# Reading a minibinder's interface with Csx3

The starting design is an 80-residue minibinder that lays two helices against its target, the CRISPR-associated protein Csx3 from Sulfurimonadaceae, possibly a single domain of it.

Target sequence: MIIFTSTKSILNSILITFEIEGGITDPEEVFSTPLPDVPQNMGVILSGRGPIWLYARLVHHFHPARWVAIHDPRIGYIVVQSHVKERHEGEILEGVI

Starting design: SNPTMPEVKDAAFSLMFAAMDEYEMSDDEFNRKMSGLIPLVYALEKDPYMSPDDAKNLIADFFRANGLDDVADAFLARLA

In silico complex, binder last:
């Protein structure tokens, strides 16, 4: 089971954190699970331990957000999709290194 | 050259965000229009009989129906 939590974060964004109960998930279960609504005119930061295909699904779902970033704990928040000039793909927000 | 569905989808959302800035839309106006655009784009993407070119024209129709004729023109020009 996947649990989502949403909190306001930097640069007018929503941090969406997910946790996979037991750390293992079945793709059929994931694709039957409701995803959080795309926030209104805000960035989205995705964070959580999960498989690559889950991140691909989440990025695809949140494509209409103002921009989308992924939290890599070793690097920071990496922008992977943007519809606005002030954010560009590959930009690192809250860099760690 | 013919657009791909990912190109059509990306252009639709990007032009809607550009329109918010260019036409000084309120948050409420932007959200109402995006709330219409999002389900349209994903429905077109999921339709197995929908060509990207037909989807492009339906999205341009959406922009014109919402009083965004210049956005429709820019959207079509981007995908030309």
């Amino acid at each position: 089971m996947i649990i989502f939590t949403s909190t306001k974060s930097i640069l007018n964004s929503i941090l969406i954190t997910f946790e996979i109960e037991g750390g293992i998930t079945d793709p059929e279960e994931v694709f039957s699970t409701p995803l959080p609504d795309v926030p209104q005119n805000m960035g989205v930061i995705l964070s959580g331990r999960g498989p690559i295909w889950l991140y691909a699904r989440l990025v695809h779902h949140f494509h209409p957000a103002r921009w989308v970033a992924i939290h890599d704990p070793r690097i920071g928040y990496i922008v992977v999709q943007s519809h606005v000039k002030e954010r560009h793909e590959g930009e690192i927000l809250e860099g760690v290194i | 050259s013919n657009p791909t569905m990912p190109e059509v989808k990306d252009a639709a959302f990007s032009l809607m965000f550009a329109a918010m800035d260019e036409y000084e839309m309120s948050d409420d106006e932007f959200n109402r229009k995006m709330s219409g655009l999002i389900p349209l784009v994903y429905a077109l993407e999921k339709d197995p009989y929908m060509s990207p070119d037909d989807a492009k024209n339906l999205i341009a129709d959406f922009f014109r129906a919402n009083g965004l004729d210049d956005v429709a023109d820019a959207f079509l020009a981007r995908l030309a």

The binder's first helix runs past the target's His60, His63 and His83 and sets Phe17 among target loop residues that include Ala65, Arg66 and Val84. The second helix meets the target's Gln40, Asn41, His60 and Pro64.

All structures and changes in binding described here come from computation, not experiment. Each round makes one replacement in the parent, the best design up to that point.

## D10N

The binder's Asp10, on the first helix, hydrogen-bonds to the target's His63 and Gln81. What happens when asparagine keeps its shape but removes its charge?

Predicted binding hardly moves, and the parent stays. Asn10 keeps the bond to Gln81 and loses the one to His63, suggesting that neither that bond nor the charge is essential.

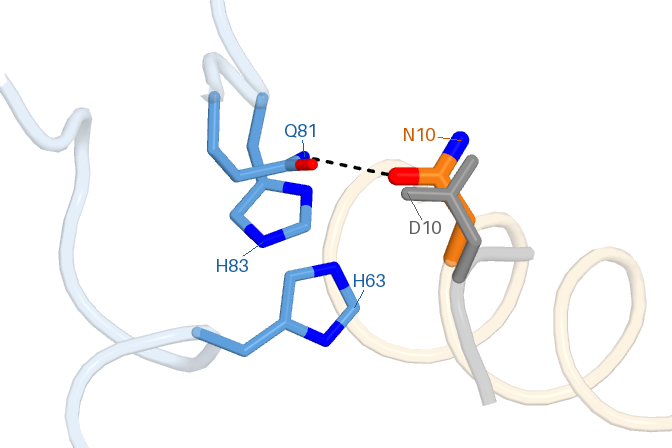
D10N beside the target's His63, Gln81 and His83, with the old side chain gray, the new one orange and target residues blue. These views use one predicted model apiece and draw its polar contacts as dashes; the text follows the consensus of the predictions, so the two can differ.

## Y42F

On the second helix, Tyr42 rests against the target's His60 and Pro64 and hydrogen-bonds to the His60 backbone. How does the design fare without the hydroxyl?

It performs about the same in silico, so tyrosine remains. Phe42 leaves His60 but still covers Pro64, which may be the ring's more useful job.

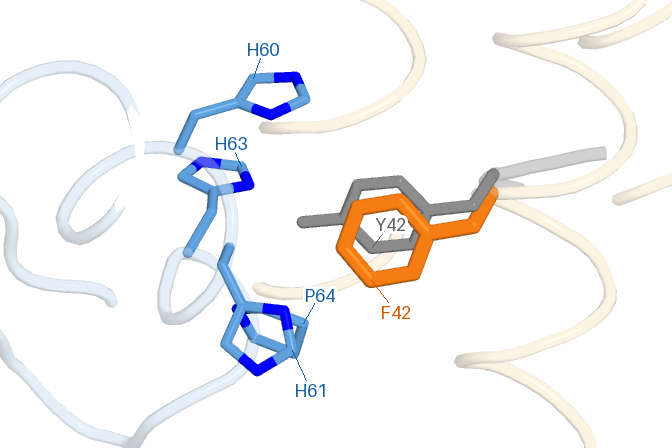
Y42F with the target's His60, His61, His63 and Pro64.

## M20S

Met20, on the binder's first helix, lies against the target's Asn41. What does a small, polar serine do here?

The replacement is predicted to weaken binding and is dropped. The variant cannot be placed reliably on the target, so any explanation is tentative, but serine offers less nonpolar surface and favors a helix less.

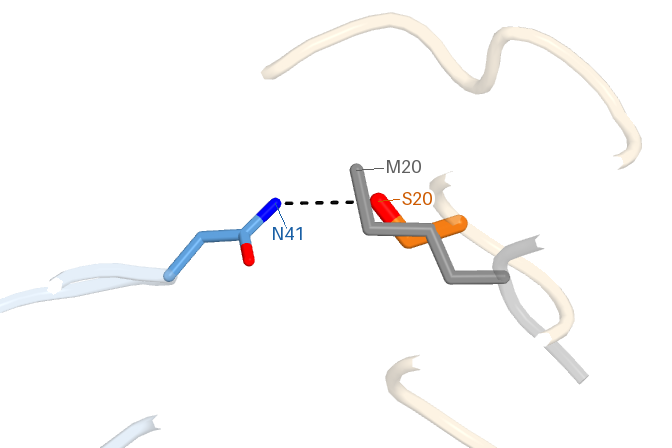
M20S near the target's Asn41.

## K9E

The binder's Lys9 hydrogen-bonds to the target's His60 and leans on His63. Which way does reversing its charge take the design?

K9E outperforms the parent in silico by a wide margin and becomes the new parent. Glu9 still touches His63 but gives up the His60 bond. Elsewhere, the binder's Asp10 gains a bond to the target's His83, Ser14 switches to that residue's backbone, and Met20 and Tyr42 each loosen their contact with the target. Histidines can carry partial positive charge, so an acid may suit this patch better than lysine, though the shifted contacts could also contribute.

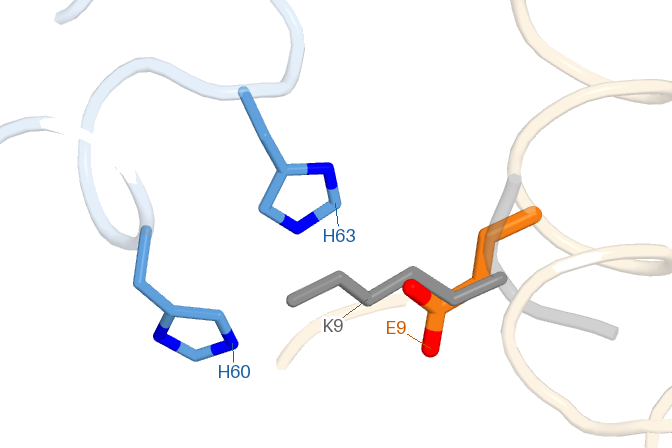
K9E next to the target's His60 and His63.

## E45H

In this parent, Glu45 on the second helix hydrogen-bonds to the target's His60 and His63. How does a histidine do in its place?

Predicted binding weakens sharply, and Glu45 stays. His45 only grazes His60, and both bonds disappear. A carboxylate seems better able to bridge these histidines than another imidazole ring.

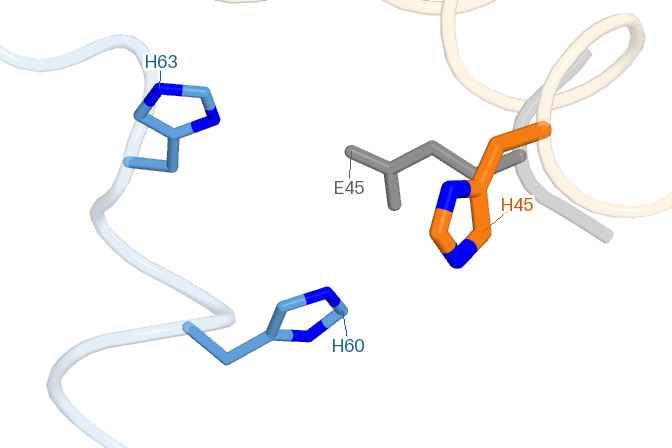
E45H facing the target's His60 and His63.

## D21W

The binder's Asp21 forms a salt bridge with the target's Arg66 but also sits near the like-charged Glu86. What comes of trading both for a tryptophan?

The variant underperforms badly in silico and is discarded. No dependable bound arrangement emerges. Losing the salt bridge, adding a bulky ring, or both may outweigh any relief from repulsion.

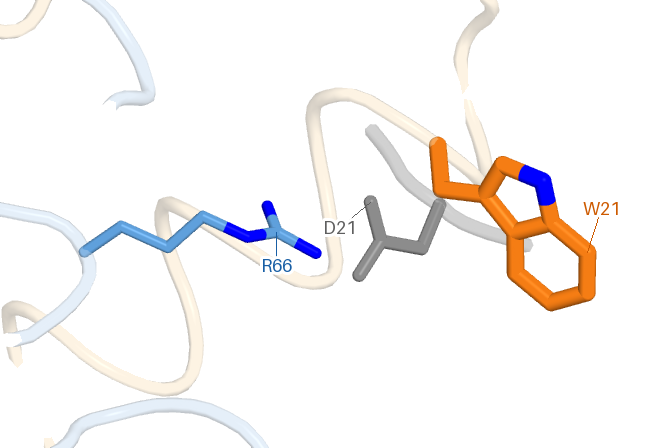
D21W near the target's Arg66.

## D10P

The binder's Asp10 now touches the target's His83 and hydrogen-bonds to it. What is the effect of proline?

A large loss of binding is predicted, so the parent stands. Pro10 scarcely reaches His83, and the binder's Asp21 loses its salt bridge to the target's Arg66. Proline has no polar side chain and lacks the backbone NH a helix uses, so it probably disturbs the helix as well as the contact.

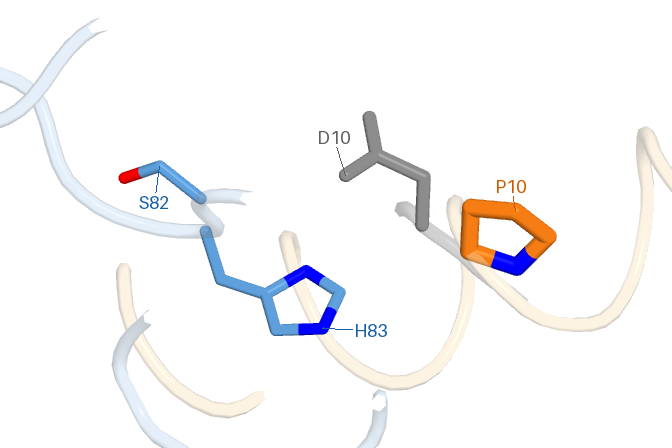
D10P with the target's Ser82 and His83.

## E45K

The binder's Glu45 still links the target's His60 and His63. What if it becomes lysine, which is long, flexible and positive?

E45K falls far below the parent in silico and is set aside, with its position on the target uncertain. Together with E45H, this suggests that the histidine pair wants a negatively charged hydrogen-bond acceptor.

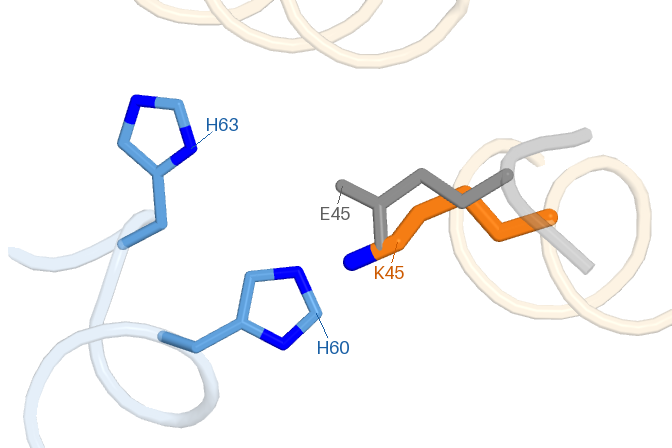
E45K beside the target's His60 and His63.

## F17E

The ring of the binder's Phe17 nestles among the target's Ala65, Arg66, His83 and Val84. With an arginine so close, how does glutamate compare?

It is predicted to weaken binding greatly and is not kept. The model offers no trustworthy complex. Plausibly, a chance to pair with Arg66 cannot repay losing the ring and partly burying a charge.

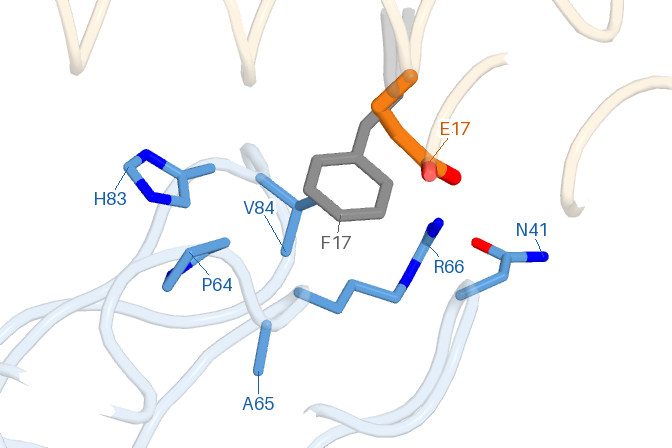
F17E laid onto the parent's pose, among the target's Ala65, Arg66, His83 and Val84.

## F17W

The binder's Phe17 has the same neighbors on the target, from Ala65 to Val84. What does the larger ring system of tryptophan bring?

This variant underperforms in silico, leaving phenylalanine in place. Trp17 keeps those neighbors, reaches the target's Gln40 and Asn41, and hydrogen-bonds to the Pro64 backbone. However, the binder's Phe30 and Asn31 lose their own contacts with Asn41 and Gln40. The larger ring may be crowding out the second helix.

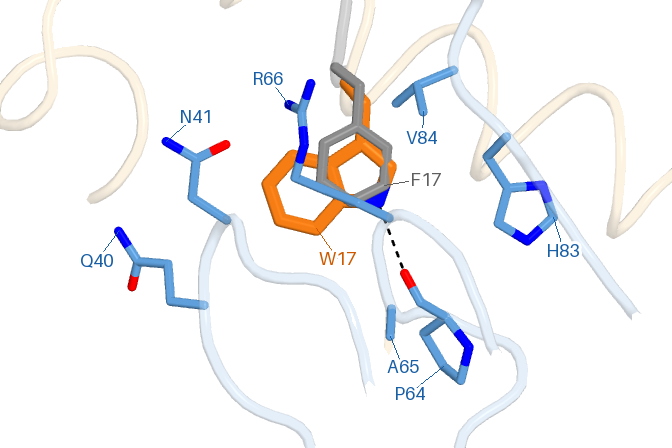
F17W among the target's Gln40, Asn41, Pro64, Arg66 and His83.

## F17Y

The binder's Phe17 touches the target's Ala65, Arg66, His83 and Val84 without any hydrogen bond. What changes when its ring gains a hydroxyl?

F17Y is predicted to strengthen binding and joins K9E in the parent. Tyr17 preserves the packing and adds hydrogen bonds to the backbone of the target's Pro64 and Arg66. It seems to satisfy these polar groups without the displacement seen with tryptophan.

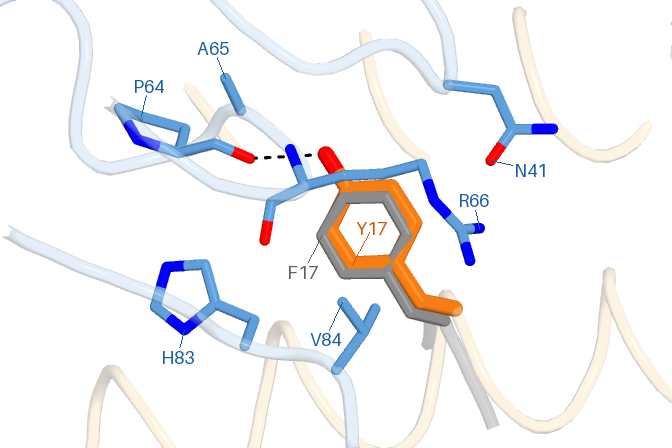
F17Y among the target's Pro64, Ala65, Arg66, His83 and Val84.

## S14G

The binder's Ser14 hydrogen-bonds to the backbone of the target's His83. How does the design respond to glycine, which has no side chain?

It underperforms the parent in silico, and serine stays. Gly14 makes only faint contact with His83. The binder's Glu22 gains a salt bridge to the target's Lys85, but Glu45 loses its bond to His63. The lost contacts and glycine's tendency to loosen helices could both be responsible.

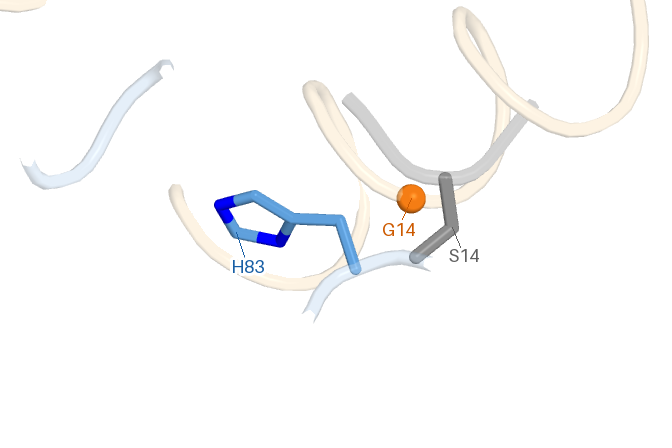
S14G beside the target's His83.

## Y17M

The binder's Tyr17 bonds to the target's backbone at Pro64 and Arg66 while touching Ala65, Arg66, His83 and Val84. How does flexible, nonpolar methionine fare there?

Computed binding drops steeply, so tyrosine is retained. Met17 touches only Arg66 and His83 and makes no hydrogen bonds, while the binder's Asp10, Ser14 and Asp21 lose or rearrange polar contacts. Hydrophobicity alone appears insufficient, and a flat ring of the right size probably steadies the whole helix.

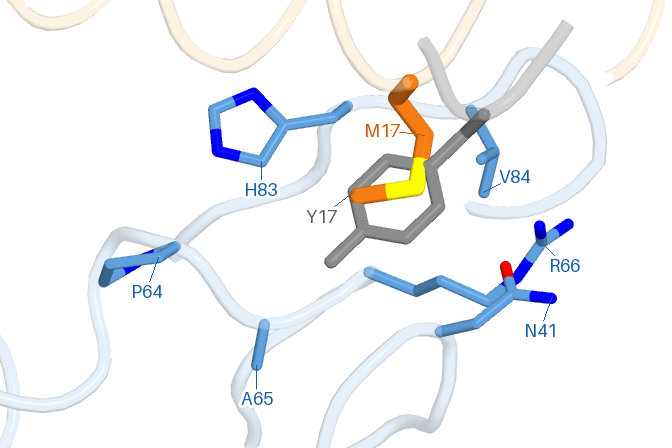
Y17M among the target's Pro64, Ala65, Arg66, His83 and Val84.

## D10H

In the current parent, the binder's Asp10 hydrogen-bonds to the target's His83. What follows when that histidine faces another histidine?

The variant outperforms its parent in silico, and D10H is carried forward. His10 keeps the bond and also lies against His83. The binder's Glu9 regains contact with the target's His63, while Ser14 loses its backbone bond. A ring that can both bond and pack is the likely advantage.

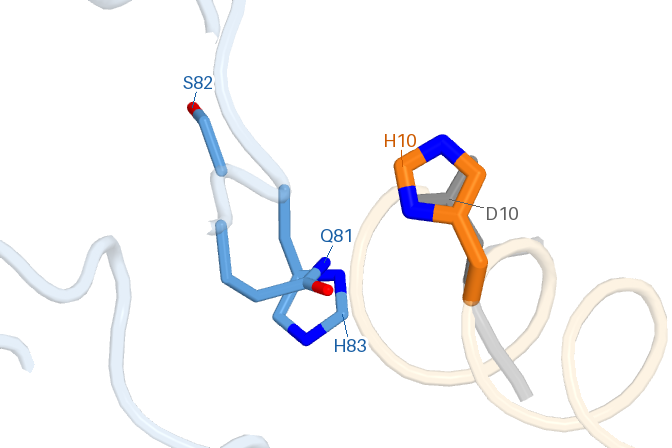
D10H with the target's Gln81, Ser82 and His83.

## F13T

Phe13, on the binder's first helix, spans the target's Pro64 and His83. What does the short, branched side chain of threonine do?

The prediction is for much weaker binding, and the parent is unchanged. Where the variant would sit is unclear. Threonine is probably too small to cover both residues, and it is also less suited to helices.

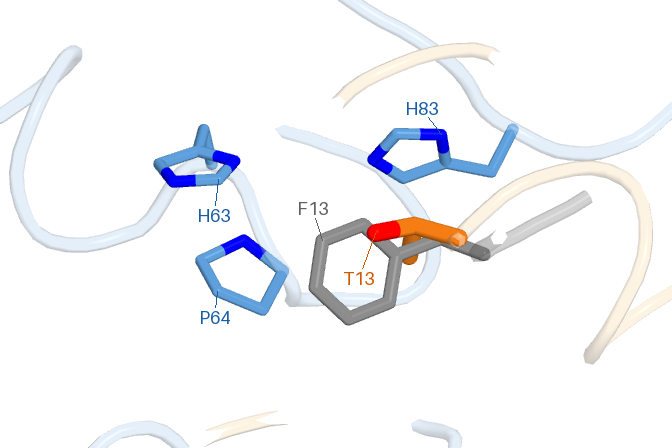
F13T near the target's His63, Pro64 and His83.

## M20L

By now the binder's Met20 only brushes the target's Asn41. How does leucine, similarly nonpolar but branched, compare?

The two are about level in silico, and methionine stays. Leu20 sits more closely against Asn41 with no clear benefit. Given the serine result, a sizeable, helix-friendly side chain may matter more than this particular contact.

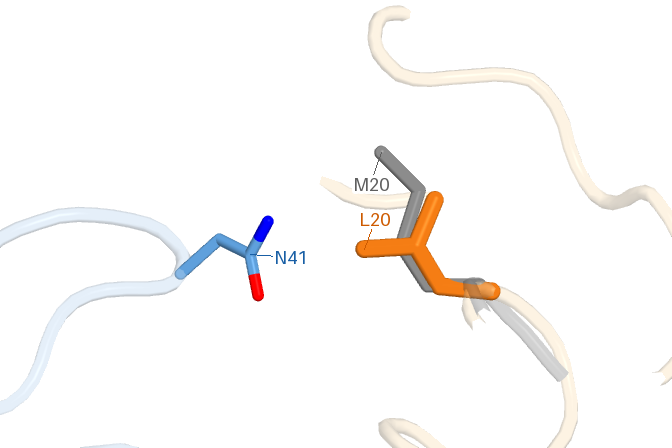
M20L beside the target's Asn41.

## F13N

The binder's Phe13 still covers the target's Pro64 and His83. What happens with asparagine, whose amide is flat but polar?

F13N underperforms heavily in silico and is dropped. Asn13 touches the same residues, and the binder's Glu45 loses its bond to the target's His63. The contacts alone hardly explain so large a loss. As with threonine, the missing broad, nonpolar face is a likely cause.

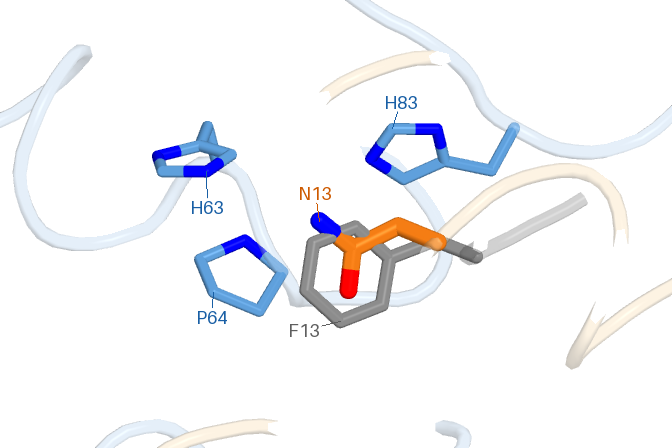
F13N with the target's His63, Pro64 and His83.

## S14N

The binder's Ser14 now rests against the target's His83 without a hydrogen bond. What difference does the longer reach of asparagine make?

Predicted binding is essentially unchanged, so serine remains. Asn14 bonds to the His83 backbone, yet gains nothing evident from it. Either small polar side chain seems adequate here, whereas glycine was not.

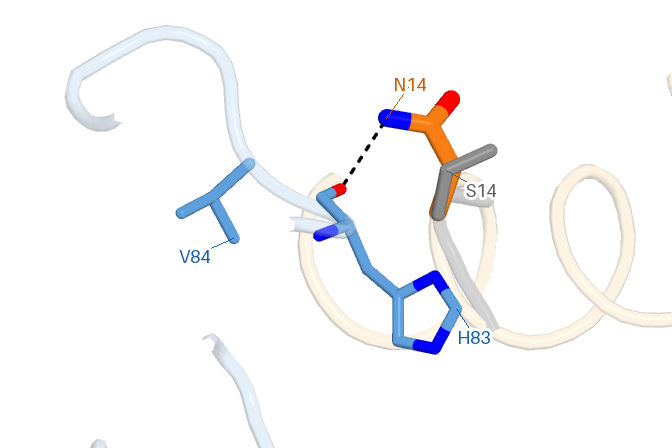
S14N near the target's His83 and Val84.

## The resulting design and what Csx3 favors

The best design is K9E/D10H/F17Y. It far outperforms the starting design in silico, and its interface is modelled with confidence.

Final sequence: SNPTMPEVEHAAFSLMYAAMDEYEMSDDEFNRKMSGLIPLVYALEKDPYMSPDDAKNLIADFFRANGLDDVADAFLARLA

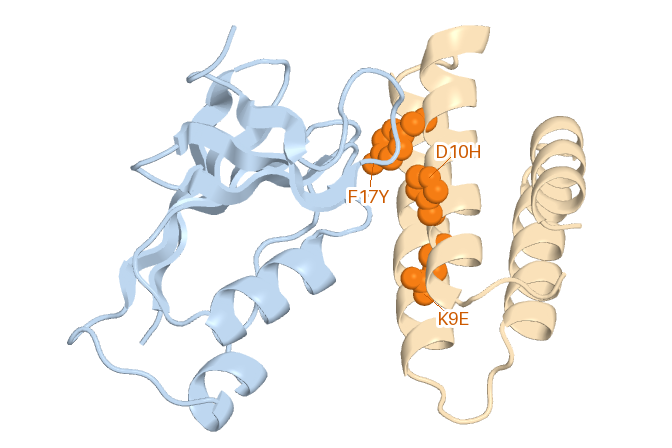
The final complex, with the target pale blue, the binder pale orange and the side chains changed by K9E/D10H/F17Y as orange spheres.

The predictions favor an aromatic core on the binder's first helix. Phenylalanine at position 13 covers the target's Pro64 and His83. Tyrosine at 17 fits among the target's Ala65, Arg66, His83 and Val84 while bonding to the loop backbone.

Around this core, they favor glutamates at binder positions 9 and 45 facing the target's His60 and His63, histidine at 10 against His83, and aspartate at 21 paired with Arg66. Other binder positions allow some choice: serine or asparagine at 14, methionine or leucine at 20, and tyrosine or phenylalanine at 42.

The models disfavor lysine at 9 or 45, histidine at 45, small polar residues at 13 or 20, and glutamate or methionine at 17. They also count against proline at 10, glycine at 14, and tryptophan at 17 or 21. Extra contacts alone do not ensure better predicted binding, and the favored side chains appear to be those that fit their patch while leaving both helices seated.